# Mutational analysis of a nanobody interface with a YheU family protein

The target was a bacterial YheU family protein.

Target sequence: MEIPYTELSADALRGVIEEFISREGTDYGHQEFSLDEKIAAVMRQLQAREIILTFDAETESCNLVRVK

Starting nanobody sequence: QVQLVESGGGLVQAGGSLRLSCAASGRTSSILGVGWFRQAPGKEREFVAAINFVTRSTYYADSVKGRFTISRDNAKNTVYLQMNSLKPEDTAVYYCAAIVEYREDLSYEEDYNYWGQGTQVTVSS

In silico complex, binder last:
Amino acid sequence: MEIPYTELSADALRGVIEEFISREGTDYGHQEFSLDEKIAAVMRQLQAREIILTFDAETESCNLVRVK
Amino acid sequence: QVQLVESGGGLVQAGGSLRLSCAASGRTSSILGVGWFRQAPGKEREFVAAINFVTRSTYYADSVKGRFTISRDNAKNTVYLQMNSLKPEDTAVYYCAAIVEYREDLSYEEDYNYWGQGTQVTVSS
């Protein structure tokens, strides 16, 4: 189920974003971006609801999902 | 609610150093960034430095770059401002402030939701 990303502390939110970036296996575009730049890009997508934060009750974990 | 308390201000000679602390309590999990602002007598309050808790990026006003360092102790809910090579023009009341909405530009005081009481820094020549 979707939860507001503001429910997470900054550190928890960063951790979820870092995992999401790692799972996608590519930079945003073909340029070398720093980790902080990639995190900022994900934060912009969360604010725009292009990516949403979801909670899985069975695993008790948070995930980021692209909206489509 | 978030409460912020500054400490570490005082009187110091030019060229000296001070470390300011900003201790947060209450609903600290909502904080996404902390900034330092300062106000000299008869002047408008101005941005000094900030740290984004999500990206961990730090930002500095041009007047303090290379002399001041902002840092965070995650375990203690405390943000520090290390001030080196202090000058008389650094004399001001220093305020810490917390933002609970994500912003990439942390220099706008209007975006900050919670403010400390301020701590006086006086740099003598």

All structures and mutational effects described here were predicted by computation, and none was measured in an experiment.

## CDR2 and the target helices

The first step was V54A, in CDR2 of the nanobody (residues are numbered sequentially along each chain). V54 rested against A10 and M43 in the target's helices, and its backbone formed a hydrogen bond with target R14. The variant was expected to be a much weaker binder than the starting design, which remained the baseline. No reliable bound arrangement was found for it. Alanine lacks the branch of valine and was probably too small to fill the space between A10 and M43.

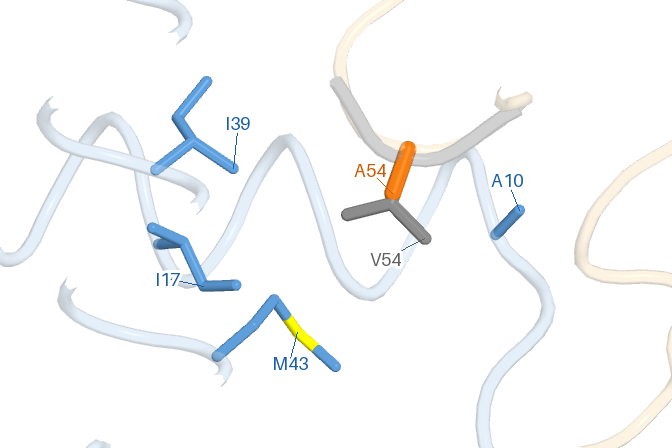
V54A laid onto the earlier design's pose, with the old side chain in gray, the new one in orange and target residues A10, I17, I39 and M43 in blue. Each close-up shows one of several predicted models, with close polar atoms joined by dashes; the discussion ignores those that don't recur across predictions.

The next mutation, T55Y, replaced a threonine that lay against target A40 and hydrogen-bonded through its backbone to target R14. A far weaker binder was predicted, and the threonine was retained. The variant could not be placed on the target with confidence, possibly because a large, rigid ring did not fit where the loop ran so close to the helices.

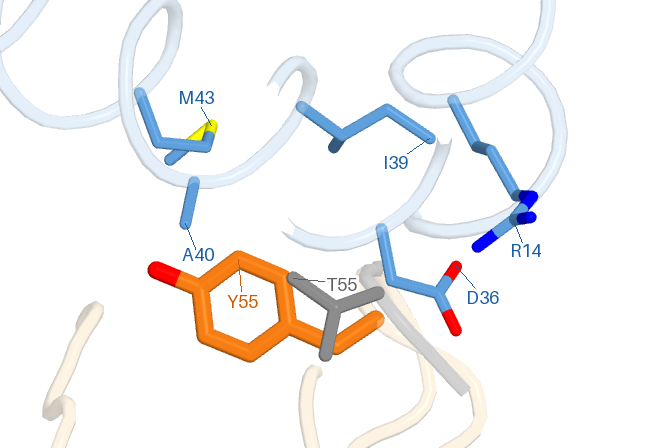
T55Y, shown with target residues R14, D36, I39, A40 and M43.

V54W put tryptophan in place of the valine that touched target A10 and M43. This design was also expected to be a much weaker binder, and it was set aside. No dependable complex emerged to show its contacts. Since both a smaller and a much larger side chain had fared badly, the site appeared to need a close match in size.

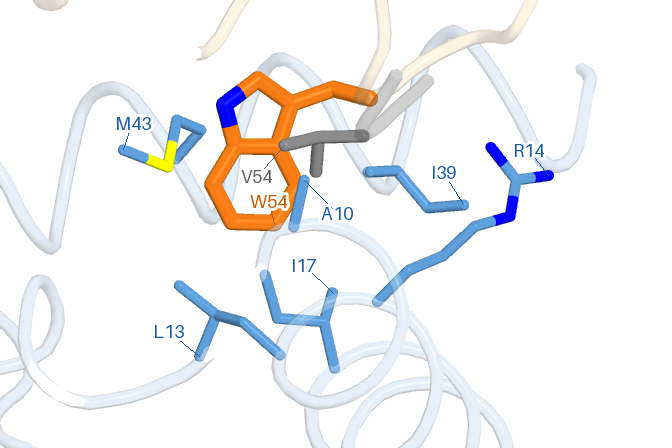
V54W among target residues A10, L13, R14, I17, I39 and M43.

## CDR1, CDR3 and the target's N-terminal segment

In CDR1, L32K exchanged a leucine in contact with target A10 for lysine. The expected result was a far weaker binder, so the starting design continued as the baseline. The binding mode was left uncertain. A plausible reason was that the methyl group of A10 could offer nothing to compensate a charged side chain for being partly withdrawn from water.

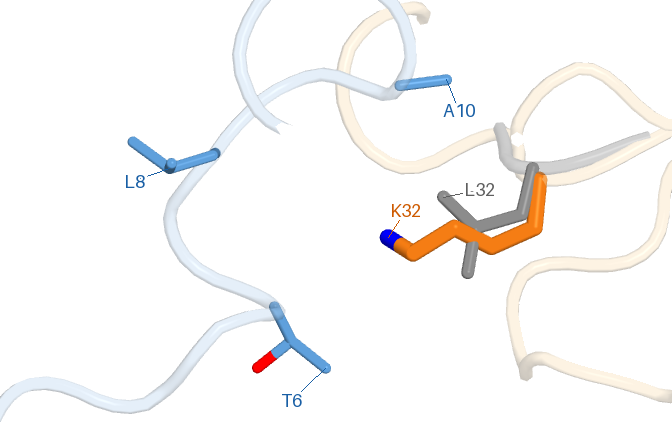
L32K superimposed on the earlier design's pose, near target T6, L8 and A10.

The following step, I31G, removed the side chain of a CDR1 isoleucine that only grazed target A10. The variant was expected to be a stronger binder and became the baseline. G31 itself remained at the margin, but contacts with target Y5 appeared elsewhere: binder L32 packed against it, while binder E101 and the backbone of Y102 formed hydrogen bonds with it. The benefit therefore seemed indirect, perhaps arising from a more flexible loop that let nearby residues settle against Y5.

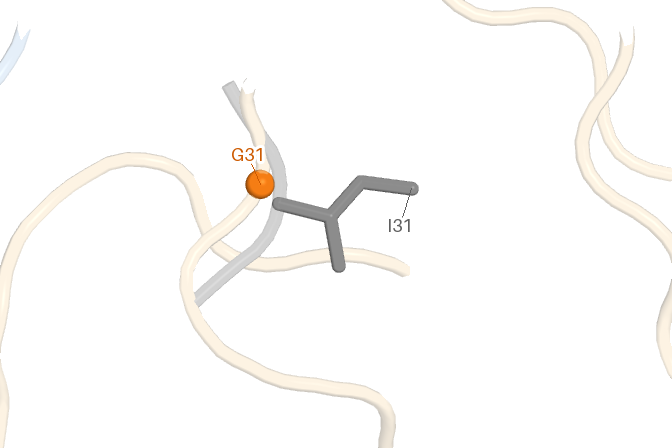
I31G, with no target residue close enough to be drawn.

Y102L altered a CDR3 tyrosine whose side chain lay against target Y5 and M43 and whose backbone hydrogen-bonded to Y5 and Q47. Compared with the I31G baseline, this was expected to be a much weaker binder, and it was not kept. L102 preserved only the backbone bond to Q47. Binder E101 lost its bond to Y5, and binder E104 lost its packing and salt bridge with target R44, although V54 gained some packing against target R14. The broad aromatic side chain had probably helped to hold the surrounding part of CDR3 in position.

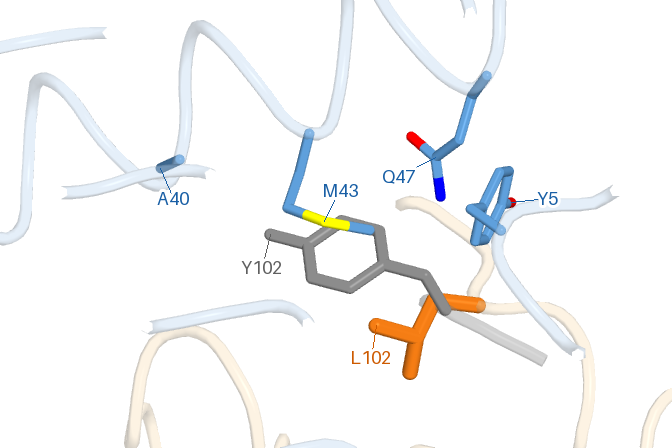
Y102L beside target Y5, A40, M43 and Q47.

L32Y introduced tyrosine where the binder's leucine now touched target Y5 and A10. A stronger binder was expected, and I31G+L32Y became the baseline. Y32 packed against target Y5 and T6 and hydrogen-bonded to the backbone of Y5 and L8. The bond between the T55 backbone and target R14, seen in the starting design, reappeared, whereas that between E101 and Y5 was lost. Tyrosine likely suited this site because its ring maintained nonpolar contact while its hydroxyl reached main-chain groups that a leucine side chain could not bond to.

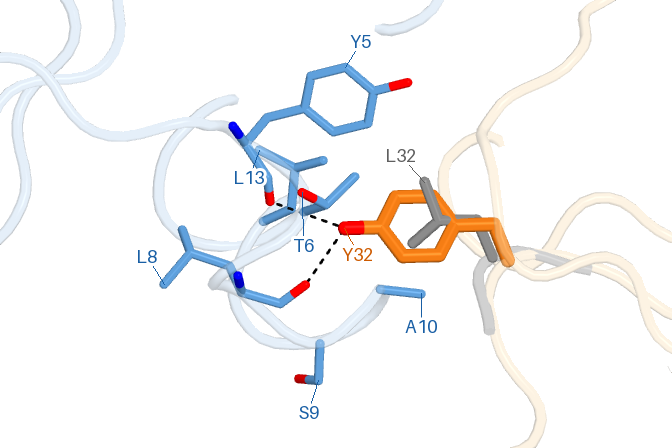
L32Y with target residues Y5, T6, L8, S9, A10 and L13.

Y102T substituted threonine for the CDR3 tyrosine, which still contacted target Y5 and M43 and made backbone bonds to Y5 and Q47. The mutation was predicted to give a far weaker binder, and Y102 stayed. No convincing complex was obtained. As with leucine, the likely cause was the loss of a side chain broad enough to reach both Y5 and M43.

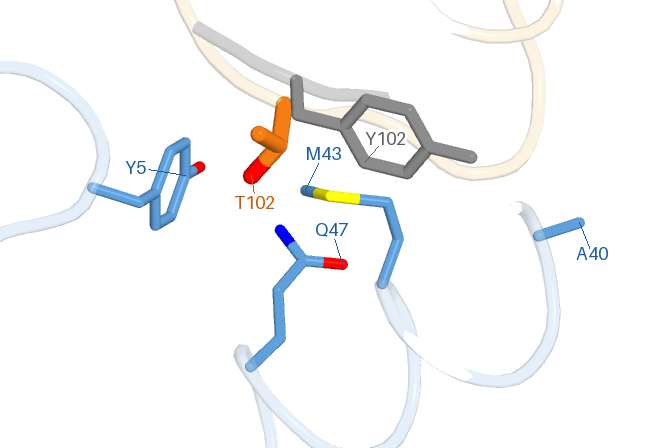
Y102T placed on the earlier design's pose, with target Y5, A40, M43 and Q47.

## The edge of CDR1 and position 55 in CDR2

S29R changed a CDR1 serine that had no consistent contact with the target. The variant was expected to be a much weaker binder and was discarded. It had no well-defined position on the target, and the contacts of the serine did not explain the loss. The bulk or charge of arginine may have disturbed the loop.

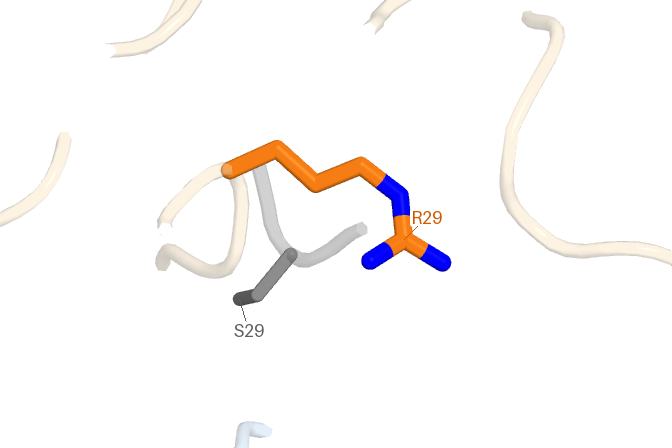
S29R overlaid on the earlier design's pose, with no target residue near enough to be shown.

G31R placed arginine at the binder's glycine, which made only glancing contact with target A10. Here too the expectation was a far weaker binder, leaving I31G+L32Y as the baseline. The bound geometry could not be established, so the cause remained unclear. Together with S29R, the result suggested that a position could make little contact and still be intolerant of a long, positively charged side chain.

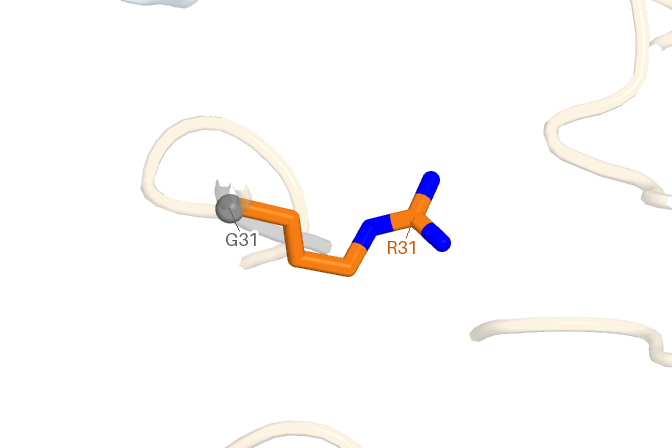
G31R on the earlier design's pose, with no target residue within drawing distance.

The next step combined two mutations, G31I+T55L. The first restored the original isoleucine at the fringe of target A10, and the second replaced the threonine that touched target A40 and made a backbone bond to R14. The pair was expected to yield a stronger binder and was carried forward, so the baseline now differed from the start by L32Y+T55L. I31 still hardly reached A10. L55 kept the threonine's interactions and extended its packing to target I39, and binder R56 gained a salt bridge with target D11. Better hydrophobic contact through leucine was a reasonable explanation, but neither mutation was tested alone on this baseline, so the gain could be assigned only to the pair.

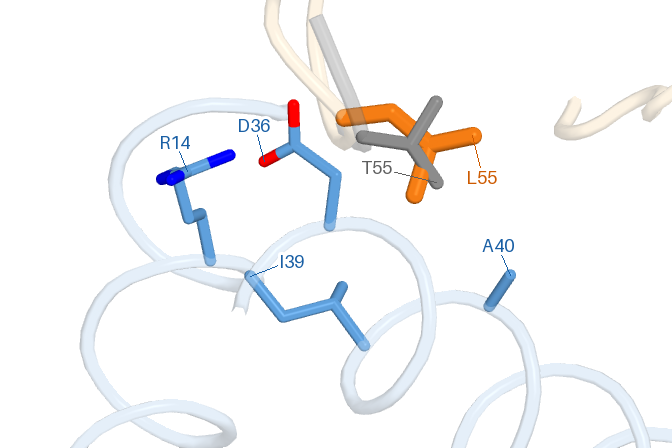
T55L, shown with target R14, D36, I39 and A40.

## Position 32 and target residues 5 to 13

Y32H exchanged one ring for another. In the new baseline, binder Y32 lay against target Y5, S9, A10 and L13 and hydrogen-bonded to the backbone of Y5 and L8. The histidine variant was expected to be a much weaker binder and was not adopted. H32 still touched Y5 and A10 and bonded to L8, but it lost the bond to Y5 and the packing against S9 and L13. The shorter, more polar side chain apparently could not span the site as tyrosine had.

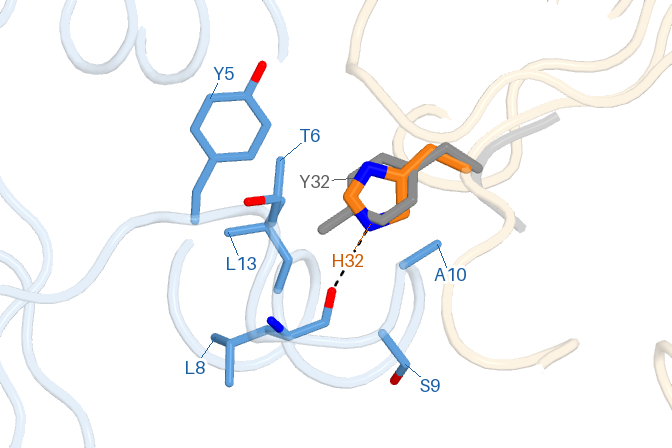
Y32H among target Y5, T6, L8, S9, A10 and L13.

With Y32R, arginine replaced the same tyrosine, along with its packing and its bonds to the target backbone. The prediction was for a far weaker binder, and the baseline stood. No trustworthy model of the complex resulted. Arginine has ample length and can donate hydrogen bonds, so this outcome, like that of L32K, suggested that a flexible, charged side chain was poorly suited to the partly nonpolar surface around target A10 and L13.

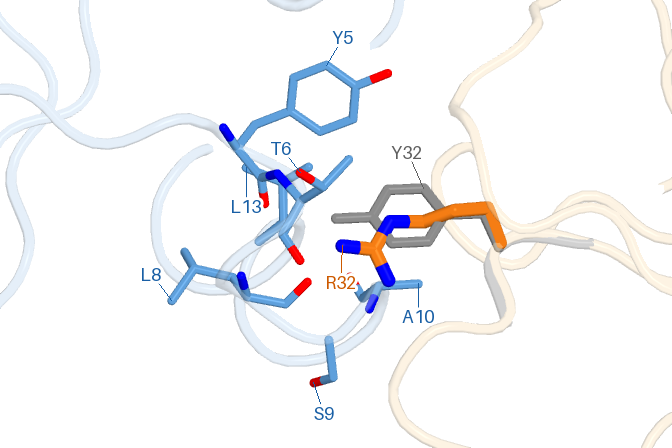
Y32R laid over the earlier design's pose, with target Y5, T6, L8, S9, A10 and L13.

Y32E+F53L changed that tyrosine together with a CDR2 phenylalanine that only skimmed target A10 and D11. The double mutant was expected to be a much weaker binder, and neither change was retained. E32 made only faint contact with the segment from Y5 to L13, and L53 scarcely met A10. Binder S29 gained packing against target S9, but the Y102 backbone lost its bond to target Y5. Loss of the tyrosine's interactions would fit the other results at position 32, although a contribution from F53L could not be excluded.

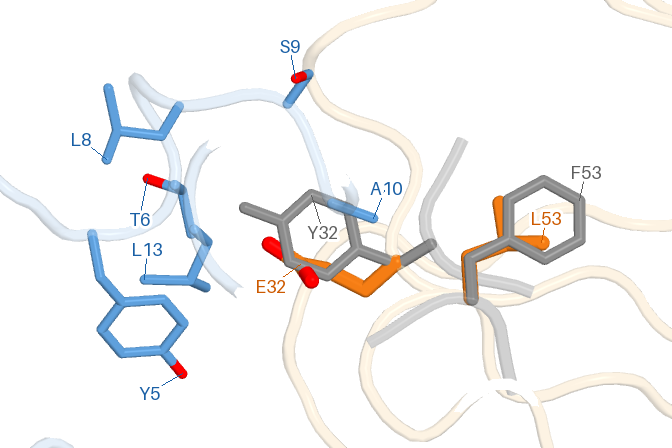
Y32E+F53L, shown with target residues Y5, T6, L8, S9, A10 and L13.

## Peripheral and packing positions across the CDRs

S29T added a methyl group to the CDR1 serine, which in this baseline lightly brushed target S9 and A10. The variant was expected to be a comparable binder, and the baseline was left unchanged. T29 made the same marginal contacts. Unlike the earlier arginine, a small neutral residue seemed to be accommodated without adding anything useful.

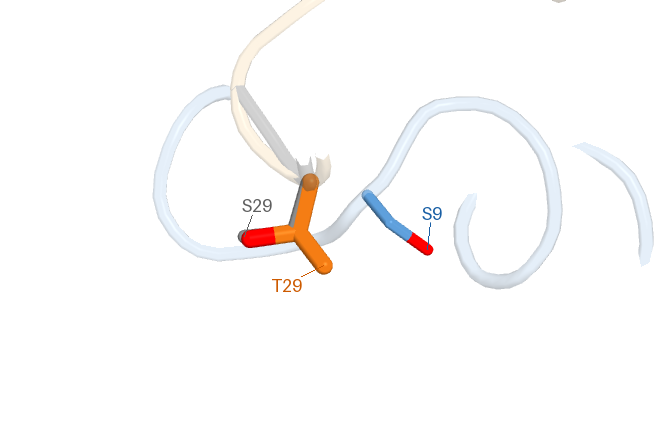
S29T next to target S9.

In CDR3, Y102Q+E104F replaced a tyrosine that packed against target Y5 and M43, with a backbone bond to Y5, and a glutamate that lay along target R44 and formed a salt bridge with it. A far weaker binder was expected, so both original residues were kept. The variant did not settle into a credible bound position. It had given up both an aromatic side chain at 102 and the charge complementary to R44, and either loss could have contributed. The earlier single mutations showed that position 102 was sensitive, whereas the separate importance of E104 remained unknown.

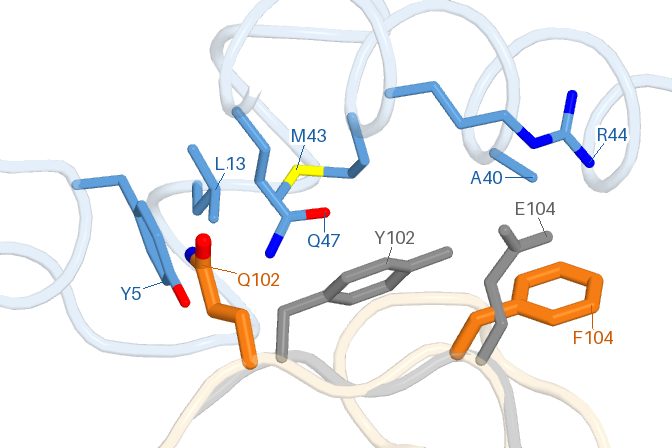
Y102Q+E104F superimposed on the earlier design's pose, with target Y5, L13, A40, M43, R44 and Q47.

I31M put methionine in place of the CDR1 isoleucine that just reached target A10. This design was expected to be neither a stronger nor a weaker binder to any clear degree, and isoleucine stayed in the baseline. M31 was similarly peripheral, which probably explained why an exchange between uncharged side chains of similar size mattered so little.

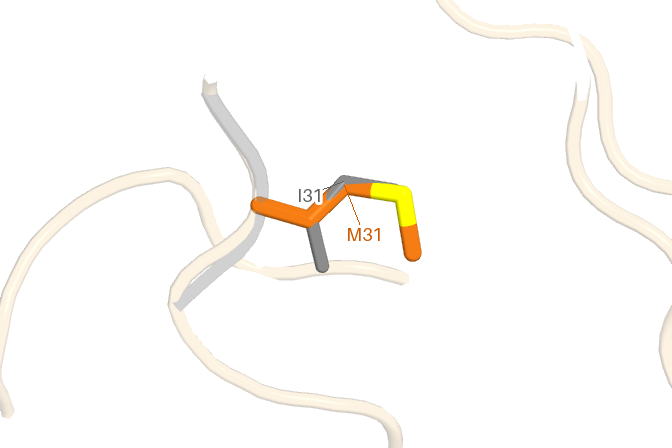
I31M, with no target residue close enough to appear.

L55F enlarged the CDR2 leucine that rested on target I39 and A40 and hydrogen-bonded through its backbone to R14. The phenylalanine variant was expected to be a much weaker binder, and leucine was retained. F55 touched the same residues and kept the same bond, so the contacts did not account for the difference. Taken with T55Y, the result suggested that a rigid aromatic ring fitted this surface less well than a smaller, branched side chain.

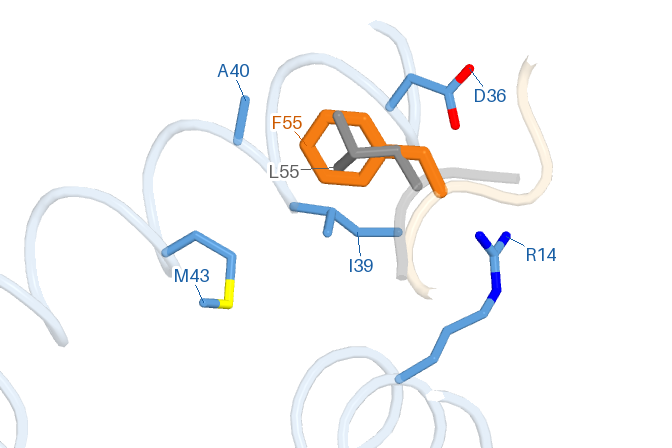
L55F with target R14, D36, I39, A40 and M43.

## The resulting interface

The best design overall carried L32Y+T55L, with position 31 returned to its original isoleucine. It was expected to be a much stronger binder than the starting nanobody, and its interface was predicted with confidence.

Final nanobody sequence: QVQLVESGGGLVQAGGSLRLSCAASGRTSSIYGVGWFRQAPGKEREFVAAINFVLRSTYYADSVKGRFTISRDNAKNTVYLQMNSLKPEDTAVYYCAAIVEYREDLSYEEDYNYWGQGTQVTVSS

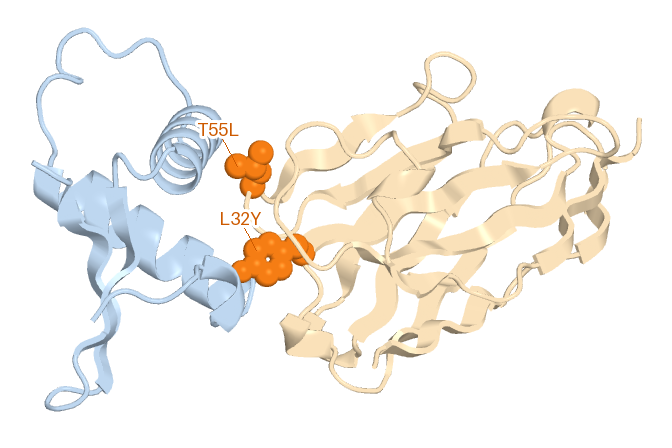
The whole final complex, with the target in pale blue, the binder in pale orange and the side chains introduced by L32Y+T55L as orange spheres.

The predictions favored an interface carried by binder positions 32, 54, 55 and 102. At position 32 they preferred tyrosine, which combined packing against target Y5, S9, A10 and L13 with hydrogen bonds to the target backbone. Tyrosine was also preferred at 102, where it spanned target Y5 and M43. In CDR2 the best design used branched aliphatic residues: valine at 54 against target A10 and M43, and leucine at 55 against I39 and A40, although the leucine was introduced only together with G31I. Complementary charges accompanied this packing, with binder R56 and framework R72 paired to target D11 and binder E104 to target R44, but none of these was tested in isolation.

The predictions disfavored histidine or charged residues at 32, alanine or tryptophan at 54, aromatic rings at 55 and smaller, nonaromatic residues at 102. The peripheral positions 29 and 31 accepted the uncharged substitutions tried there, but neither accepted arginine. Overall, the modelled target favored well-placed tyrosines beside its N-terminal segment, closely sized aliphatic side chains against its helices, and no added positive charge at the CDR1 positions examined.